Fitting a nanobody to an Asp23/Gls24 family protein

How does a binder grip a surface that is both oily and charged? The site on this target, an Asp23/Gls24 family envelope stress response protein from Eubacteriales, is mostly helical and mixes hydrophobic side chains with acidic and basic ones. Covering the first kind releases water favorably, while covering the second is costly unless the binder supplies a polar partner. All structures and outcomes here are computed predictions, plausible but unverified by experiment.

The target sequence is MDVSAQSKSGRLNISEAVIGRIAQLVVRDVEGVYSMAPSPSRMRDIVLRSQRNRSILTRMNAGVAELDIYVKIKQGYRIKTVAEEIQNYVKEAVQNMTSIAVSKVNVYVQDVCVGKE

The starting nanobody is QVQLQESGGGLVQAGGSLRLSCKASGIDISKLHVTWYRQAPGKERELVALITRSDGNLTVDSVKGRFTISRDNVQNTVYLEMNNLKPEDTAVYYCNAWDRIDRTLYWGQGTQVTVSS

The two are predicted to dock like this:
């Protein structure tokens, strides 16, 4: 039995998928977001065939989460303002809903789109 | 002022169903993110399901396909429908609501669910 198994590693593994899904759900609430966008493909992601979280990548470091979020923004919105709102909202949501601390949320704007609502 | 009151718990045989209610008073539940947690004796509280203020929802893998979360804005209530209940679902179930605007968390007192074999 791995001694490091006593170090909370199992708890961290369970939380990554939930963290990503929470982030995905709340990003939709941010004014100015057009849609989620795919992250750049990597050989590892292709081989694993686990591409559902491609718009949101979650990393755990010592029980603290870091997220990369890829989005498209509606035309007519200030990119910096929308990105900062995403960062704040996702961090608050994850921390409040899971009690997992979030150390950073990186937002990558892949496109600016003319919205058809 | 603001109160969340859970109801609908009880004793049920394995395979049975229950519907939990989280009724809000003093606040409009349609503006809130609502989360159901559960805590079994001697265990940490765990997230079960959530519904965002824009009706995005999520259930964790352990209850996927068996539990459904929904909101009724007319009755100011969030429901957790629990089907095919198992003894391991035995716990006190709590609802929590988060108002992003005023950054306040509200908790209910909990409702006991006991699933017998």
């Amino acid at each position: 039995m791995d001694v490091s198994a006593q170090s909370k590693s199992g708890r961290l593994n369970i939380s990554e998928a939930v963290i990503g899904r929470i982030a995905q759900l709340v990003v939709r609430d941010v004014e100015g977001v057009y849609s989620m966008a795919p992250s750049p493909s990597r050989m590892r992601d292709i081989v694993l065939r686990s591409q559902r979280n491609r718009s949101i990548l979650t990393r755990m470091n010592a029980g603290v989460a870091e997220l990369d979020i890829y989005v498209k923004i509606k035309q007519g919105y200030r990119i910096k303002t929308v990105a900062e709102e995403i960062q704040n909202y996702v961090k608050e949501a994850v921390q409040n809903m899971t009690s997992i601390a979030v150390s950073k949320v990186n937002v990558y704007v892949q496109d600016v789109c003319v919205g058809k609502e | 002022q603001v109160q969340l009151q859970e109801s609908g718990g009880g004793l049920v045989q394995a395979g049975g169903s229950l519907r939990l209610s989280c009724k809000a008073s003093g606040i409009d539940i349609s503006k809130l993110h609502v989360t159901w947690y559960r805590q079994a004796p001697g265990k940490e509280r765990e997230l079960v399901a959530l519904i965002t203020r824009s009706d995005g929802n999520l259930t964790v893998d352990s209850v996927k396909g068996r539990f459904t979360i929904s909101r009724d804005n007319v009755q100011n209530t969030v429901y957790l429908e629990m089907n095919n209940l198992k003894p391991e679902d035995t716990a006190v179930y709590y609802c929590n609501a988060w108002d992003r605007i005023d950054r306040t968390l509200y908790w209910g007192q909990g409702t006991q669910v006991t699933v017998s074999s």

Numbering runs sequentially along each chain and follows no antibody scheme. At the start, the binder's CDR1 loop and framework gather around target Met97, CDR2 lies along the stretch from Val18 to Asp29, and CDR3 along Glu85 to Met97. Every mutation is in the binder, and each design is built on and compared with the best design so far.

Is Arg100Lys/Leu105Ala, in CDR3, tolerated without loss of affinity? Yes, predicted affinity is about unchanged. Arg100 forms a salt bridge with target Glu85 and lies against Tyr89. Lysine keeps Tyr89 but trades the bridge for a hydrogen bond to the backbone of Asp29, while the small Ala105 nearly loses hold of target Asn96. With no net gain, the starting design stays.

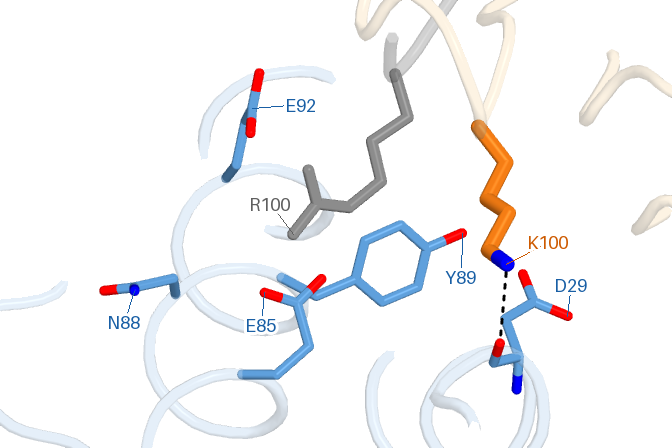
Arg100Lys near target Asp29, Glu85, Tyr89 and Glu92, with the old side chain gray, the new one orange and target residues blue. Here and below, any dashes link polar atoms that lie close in one sampled model; the description keeps to bonds found in a majority of the models.

Is binding diminished in the Thr35Val variant? No, it is predicted to improve. In CDR1, Thr35 only grazes target Met97, whereas valine rests against it. Swapping a hydroxyl for a methyl at nearly the same size probably suits the oily methionine. Binder Arg103 also settles against target Glu92, and Val35 is carried forward.

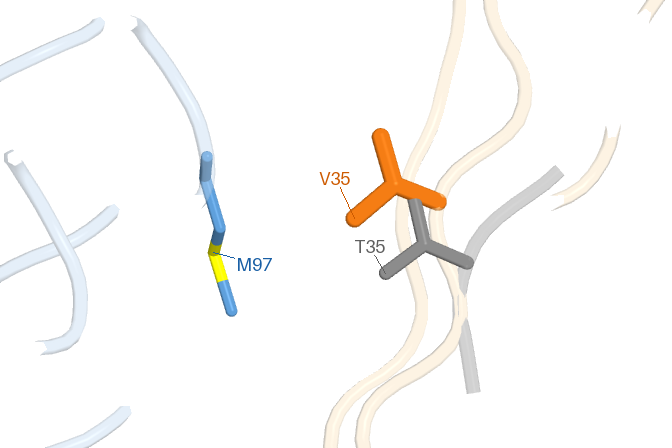
Thr35Val beside target Met97.

Should we worry about Arg103Phe? Yes, predicted binding falls sharply. Phenylalanine still touches target Glu92 but cannot replace this CDR3 arginine's salt bridge to it. Binder Arg100, which by now also pairs with Glu92, loses that bridge too, and Leu105 leaves Asn96. A neutral ring seems a poor partner for this acid, and Arg103 stays.

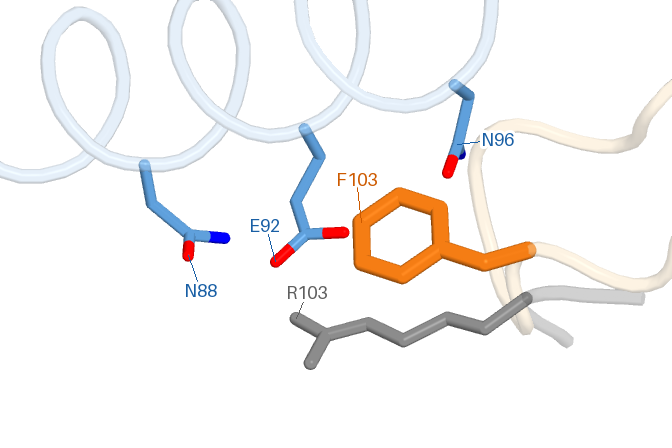
Arg103Phe with target Asn88, Glu92 and Asn96.

Does Thr104Ala/Leu105Thr do anything to binding? Yes, the model predicts that it strengthens it. Neither side chain at CDR3 position 104 makes steady contact. Where Leu105 merely leans on target Asn96, threonine hydrogen-bonds to it, and binder Trp98 now reaches Asn96 too, although Arg103 packs less against Glu92. A hydroxyl is a natural partner for an amide, but the mutations are not tested separately, so neither can take the credit. Both are carried forward.

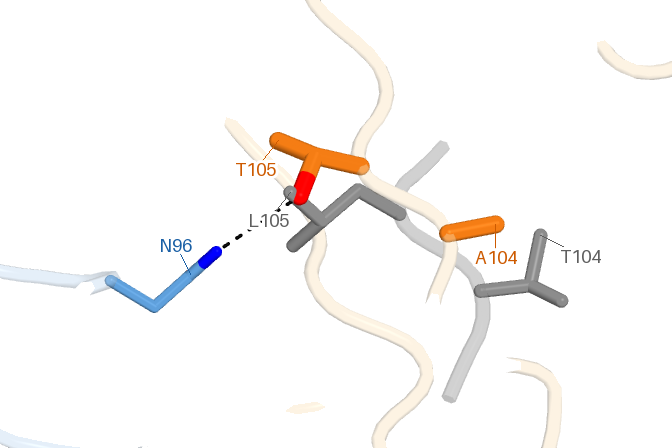
Thr104Ala/Leu105Thr near target Asn96.

Can CDR2 take Thr52His/Ser54Asn without losing affinity? No, the predicted loss is large. Like threonine, His52 touches target Leu25, and it adds Val26 and hydrogen bonds to Asp29 and the Leu25 backbone. But Asn54 gives up serine's hydrogen bond to Asp29, binder Val35 leaves Met97, and Arg100 loses Glu92. The local gains may come at the price of a poorer fit elsewhere, and the pair is dropped.

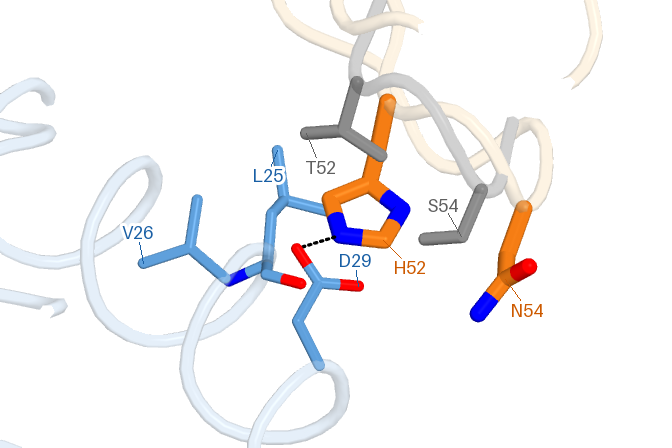
Thr52His/Ser54Asn with target Leu25, Val26 and Asp29.

Does the Leu58Gln/Arg100Tyr variant bind less well? Yes, far less well by prediction. In CDR2, Gln58 keeps leucine's contact with target Arg21 and adds a hydrogen bond. Tyr100 lies across Asn88, Tyr89 and Glu92 and hydrogen-bonds to Glu85, but the salt bridges are gone. Lost charge is a plausible cause, though either mutation could contribute, and neither is kept.

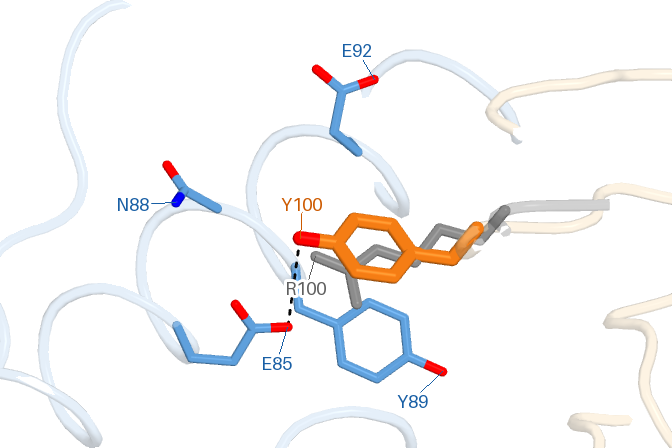
Arg100Tyr among target Glu85, Asn88, Tyr89 and Glu92.

Is Leu58Val cause for concern? No, it appears to leave modelled binding alone. Valine keeps leucine's contact with target Arg21 and also touches Val18. A smaller hydrophobic side chain seems to serve about equally well, so Leu58 remains.

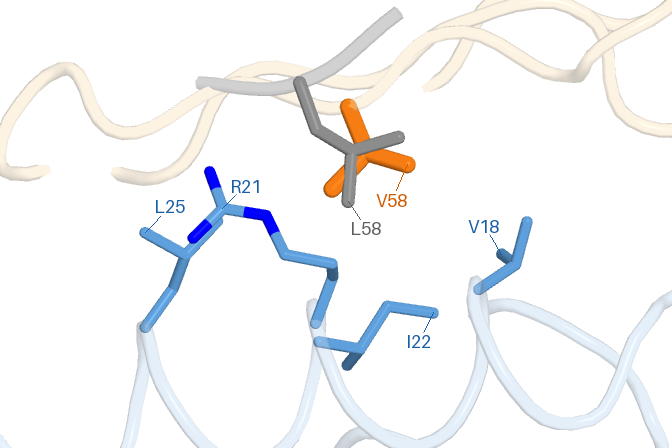
Leu58Val facing target Val18, Arg21, Ile22 and Leu25.

Does Trp98Phe/Arg100Lys make any difference? Yes, it is predicted to weaken binding greatly. In CDR3, Trp98 spans target Tyr89, Glu92, Ala93, Asn96 and Met97, while phenylalanine retains only Glu92. Lys100 keeps the salt bridge to Glu85 but not to Glu92. The smaller ring is the likelier culprit, since lysine was tolerated earlier, but this pair cannot settle the matter. It is set aside.

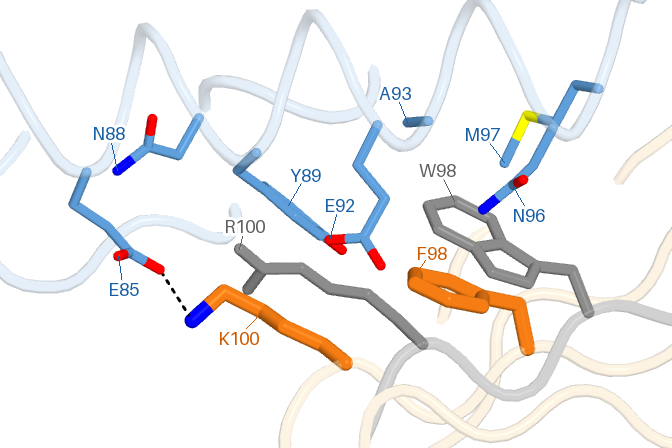
Trp98Phe/Arg100Lys along target Glu85, Tyr89, Glu92, Ala93, Asn96 and Met97.

Is Ser54Val tolerated? Yes, with about the same computed affinity. Valine can only rest against target Asp29, where serine makes a hydrogen bond. The neighboring binder Arg53 forms a salt bridge to Asp29, which may compensate. Ser54 is retained.

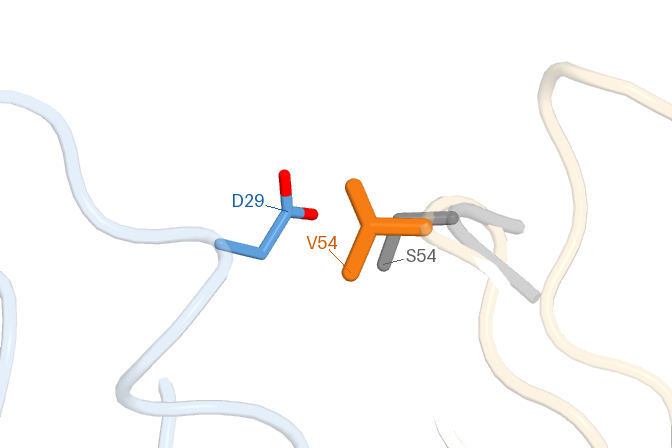
Ser54Val beside target Asp29.

Is binding reduced by Gly56Asp/Arg100Lys? Yes, steeply in the prediction. In CDR2, Gly56 hardly meets target Leu25, while aspartate presses on it and pairs with Arg28. However, Lys100 exchanges the Glu85 and Glu92 bridges for the Asp29 backbone, and binder His33 and Arg53 replace Ser54 at Asp29. Losing glycine's flexibility may also matter, but the causes cannot be separated. Neither mutation is kept.

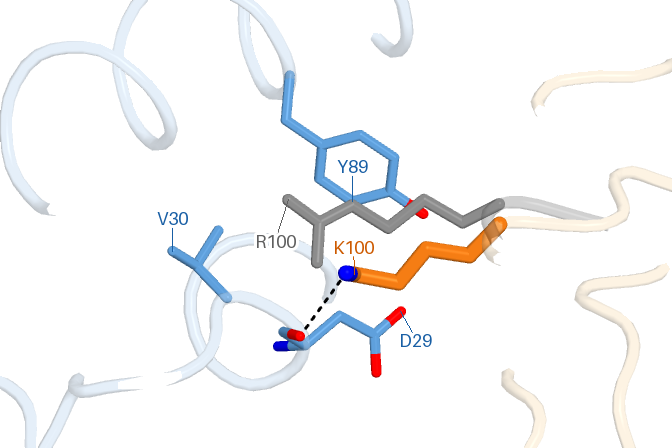
Arg100Lys near target Asp29, Val30 and Tyr89, with the old binder laid onto the new pose.

Should Leu58Lys/Arg100Ser worry us? Yes, binding is expected to be much worse. Lys58 lies against target Arg21 as leucine does, but brings like charges together. Ser100 hydrogen-bonds to Tyr89 and leaves Glu85 and Glu92 without its salt bridges. Either change could be costly, and both are discarded.

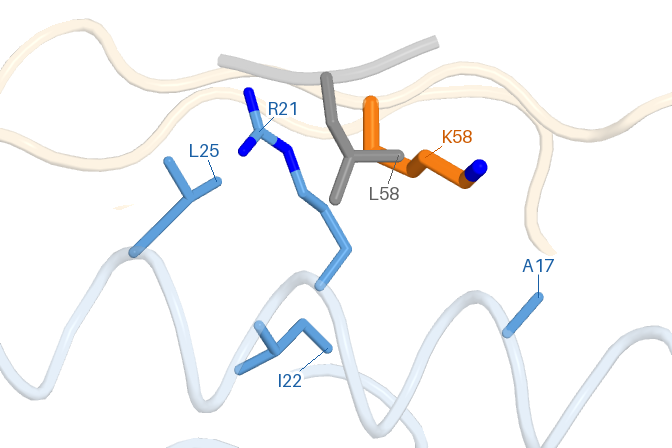
Leu58Lys near target Ala17, Arg21, Ile22 and Leu25.

Does Trp98Phe do anything by itself? Yes, predicted binding becomes far weaker. Phenylalanine touches target Glu92 and Asn96 but loses Tyr89, Ala93 and Met97. This mutation alone could therefore account for the earlier loss alongside Lys100. The breadth of tryptophan's double ring seems to be what counts, and it stays.

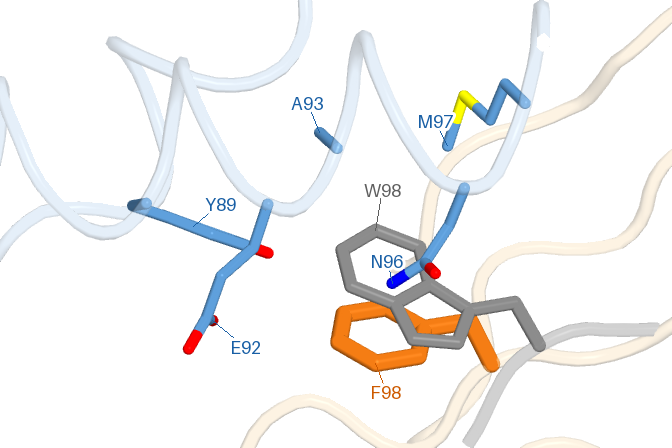
Trp98Phe against target Tyr89, Glu92, Ala93, Asn96 and Met97.

Does affinity survive Ser54Thr? Yes, it is essentially unchanged in the model. Threonine preserves the hydrogen bond to target Asp29 and adds some packing against it, to no clear benefit. Position 54 looks accommodating to small side chains, and serine remains.

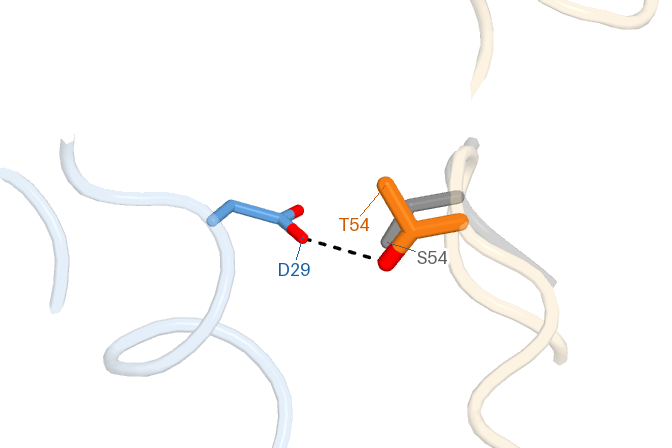
Ser54Thr beside target Asp29.

Is binding diminished in the Arg100Leu variant? Yes, the predicted drop is large. Leucine keeps the contact with target Tyr89 but cannot pair with Glu85 or Glu92. This single mutation suggests that positive charge matters here, which also fits the tyrosine and serine designs. Lysine was once tolerated without either bridge, so those particular pairings are not the whole explanation. Arg100 stays.

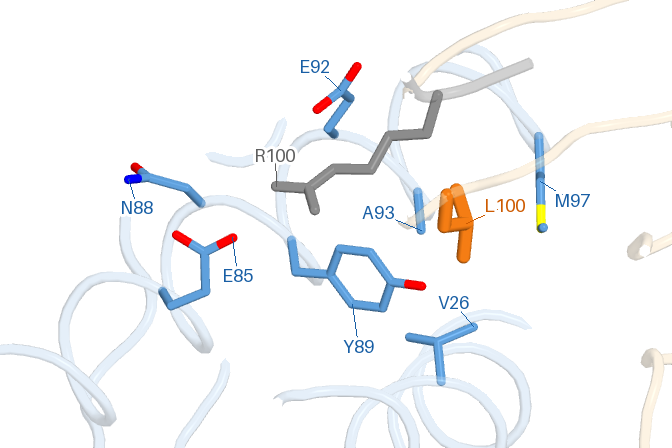
Arg100Leu among target Glu85, Asn88, Tyr89 and Glu92.

Need we worry about Thr52Leu? No, it is predicted to enhance binding. Threonine touches only target Leu25, while leucine extends to Val26, and binder Leu58 gains contact with Ile22. Histidine also reached Val26, but it is polar and came with Asn54. A purely hydrophobic side chain probably suits this patch better, and Leu52 is carried forward.

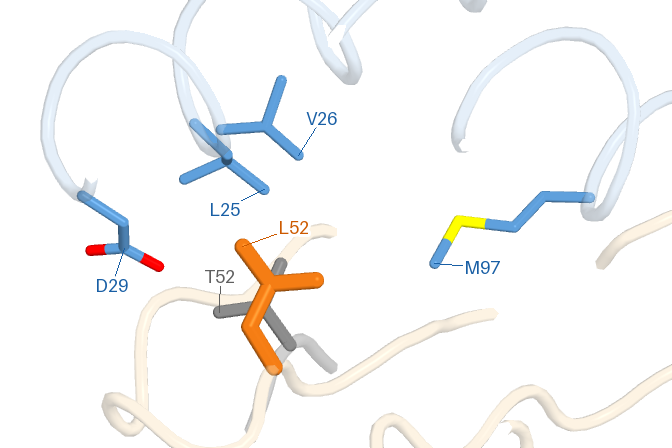
Thr52Leu with target Leu25, Val26, Asp29 and Met97.

Does Leu50Glu affect binding at all? Yes, it severely weakens predicted binding. In CDR2, Leu50 rests on target Ile22. The variant cannot be placed reliably on the target, so its contacts are unknown, though burying a charge against isoleucine would plausibly be costly. Leu50 is kept.

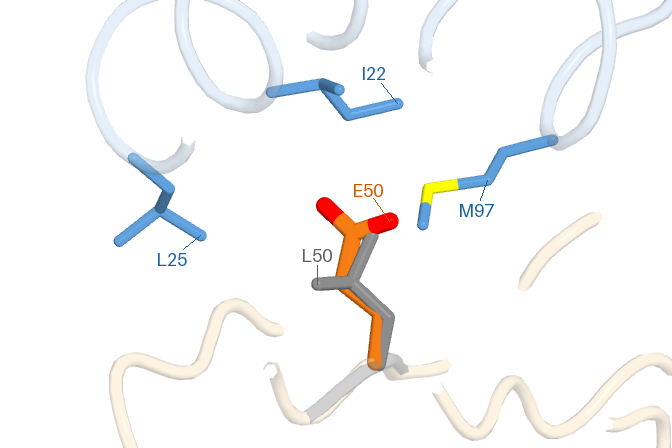
Leu50Glu near target Ile22, Leu25 and Met97, with the variant laid onto the earlier design's pose.

Is Val35Thr/Asn57Thr tolerated without loss of affinity? Yes, predicted affinity holds about level. Thr35 again only grazes target Met97, and CDR2 position 57 scarcely meets Leu25 with either side chain. The contacts do not explain why giving up valine costs nothing here when introducing it helped before. The best design so far stands.

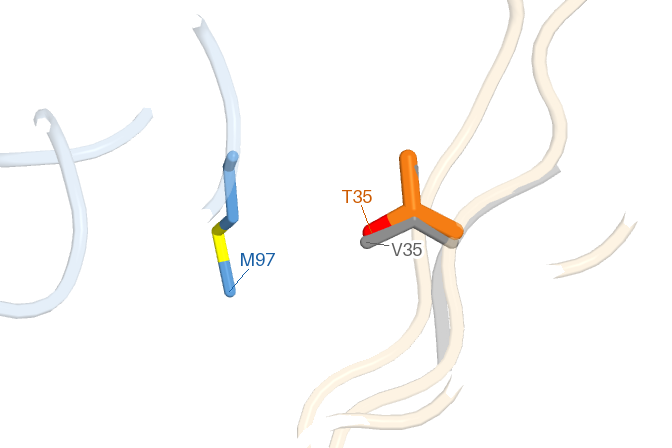
Val35Thr beside target Met97.

The best design overall carries Thr35Val/Thr52Leu/Thr104Ala/Leu105Thr and is predicted to bind far better than the start, with a confidently modelled interface.

Its sequence is QVQLQESGGGLVQAGGSLRLSCKASGIDISKLHVVWYRQAPGKERELVALILRSDGNLTVDSVKGRFTISRDNVQNTVYLEMNNLKPEDTAVYYCNAWDRIDRATYWGQGTQVTVSS

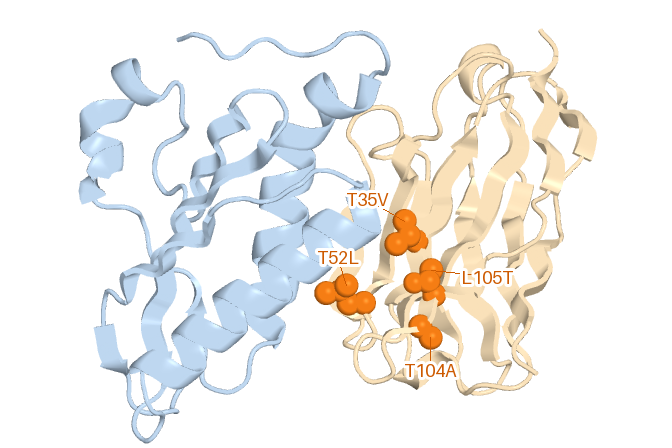
The whole final complex, with the target pale blue, the binder pale orange and the side chains that differ from the start as orange spheres.

What, then, does this target want? The predictions favor hydrophobic cover for its oily patches: binder Leu50 on target Ile22, Leu52 on Leu25 and Val26, and leucine or valine at 58 beside Arg21, which also bonds to binder Asp61 and the Thr59 backbone. Target Met97 is surrounded by binder His33, Val35, Tyr37, Leu47 and Trp98. The broad ring of Trp98 looks especially important, while the advantage of Val35 may depend on context.

Opposite target Glu85 and Glu92, the predictions favor positive charge, with arginine at binder positions 100 and 103. They also favor Ala104 and Thr105 as a pair, although the earlier contacts of Arg103 and Thr105 are not evident in the final model. Position 54 accepts serine, threonine or valine. The changes to avoid are a smaller ring at 98, a neutral side chain at 100, phenylalanine at 103 and an acid at 50. A new hydrogen bond or salt bridge is no assurance of better predicted binding when established contacts are lost with it.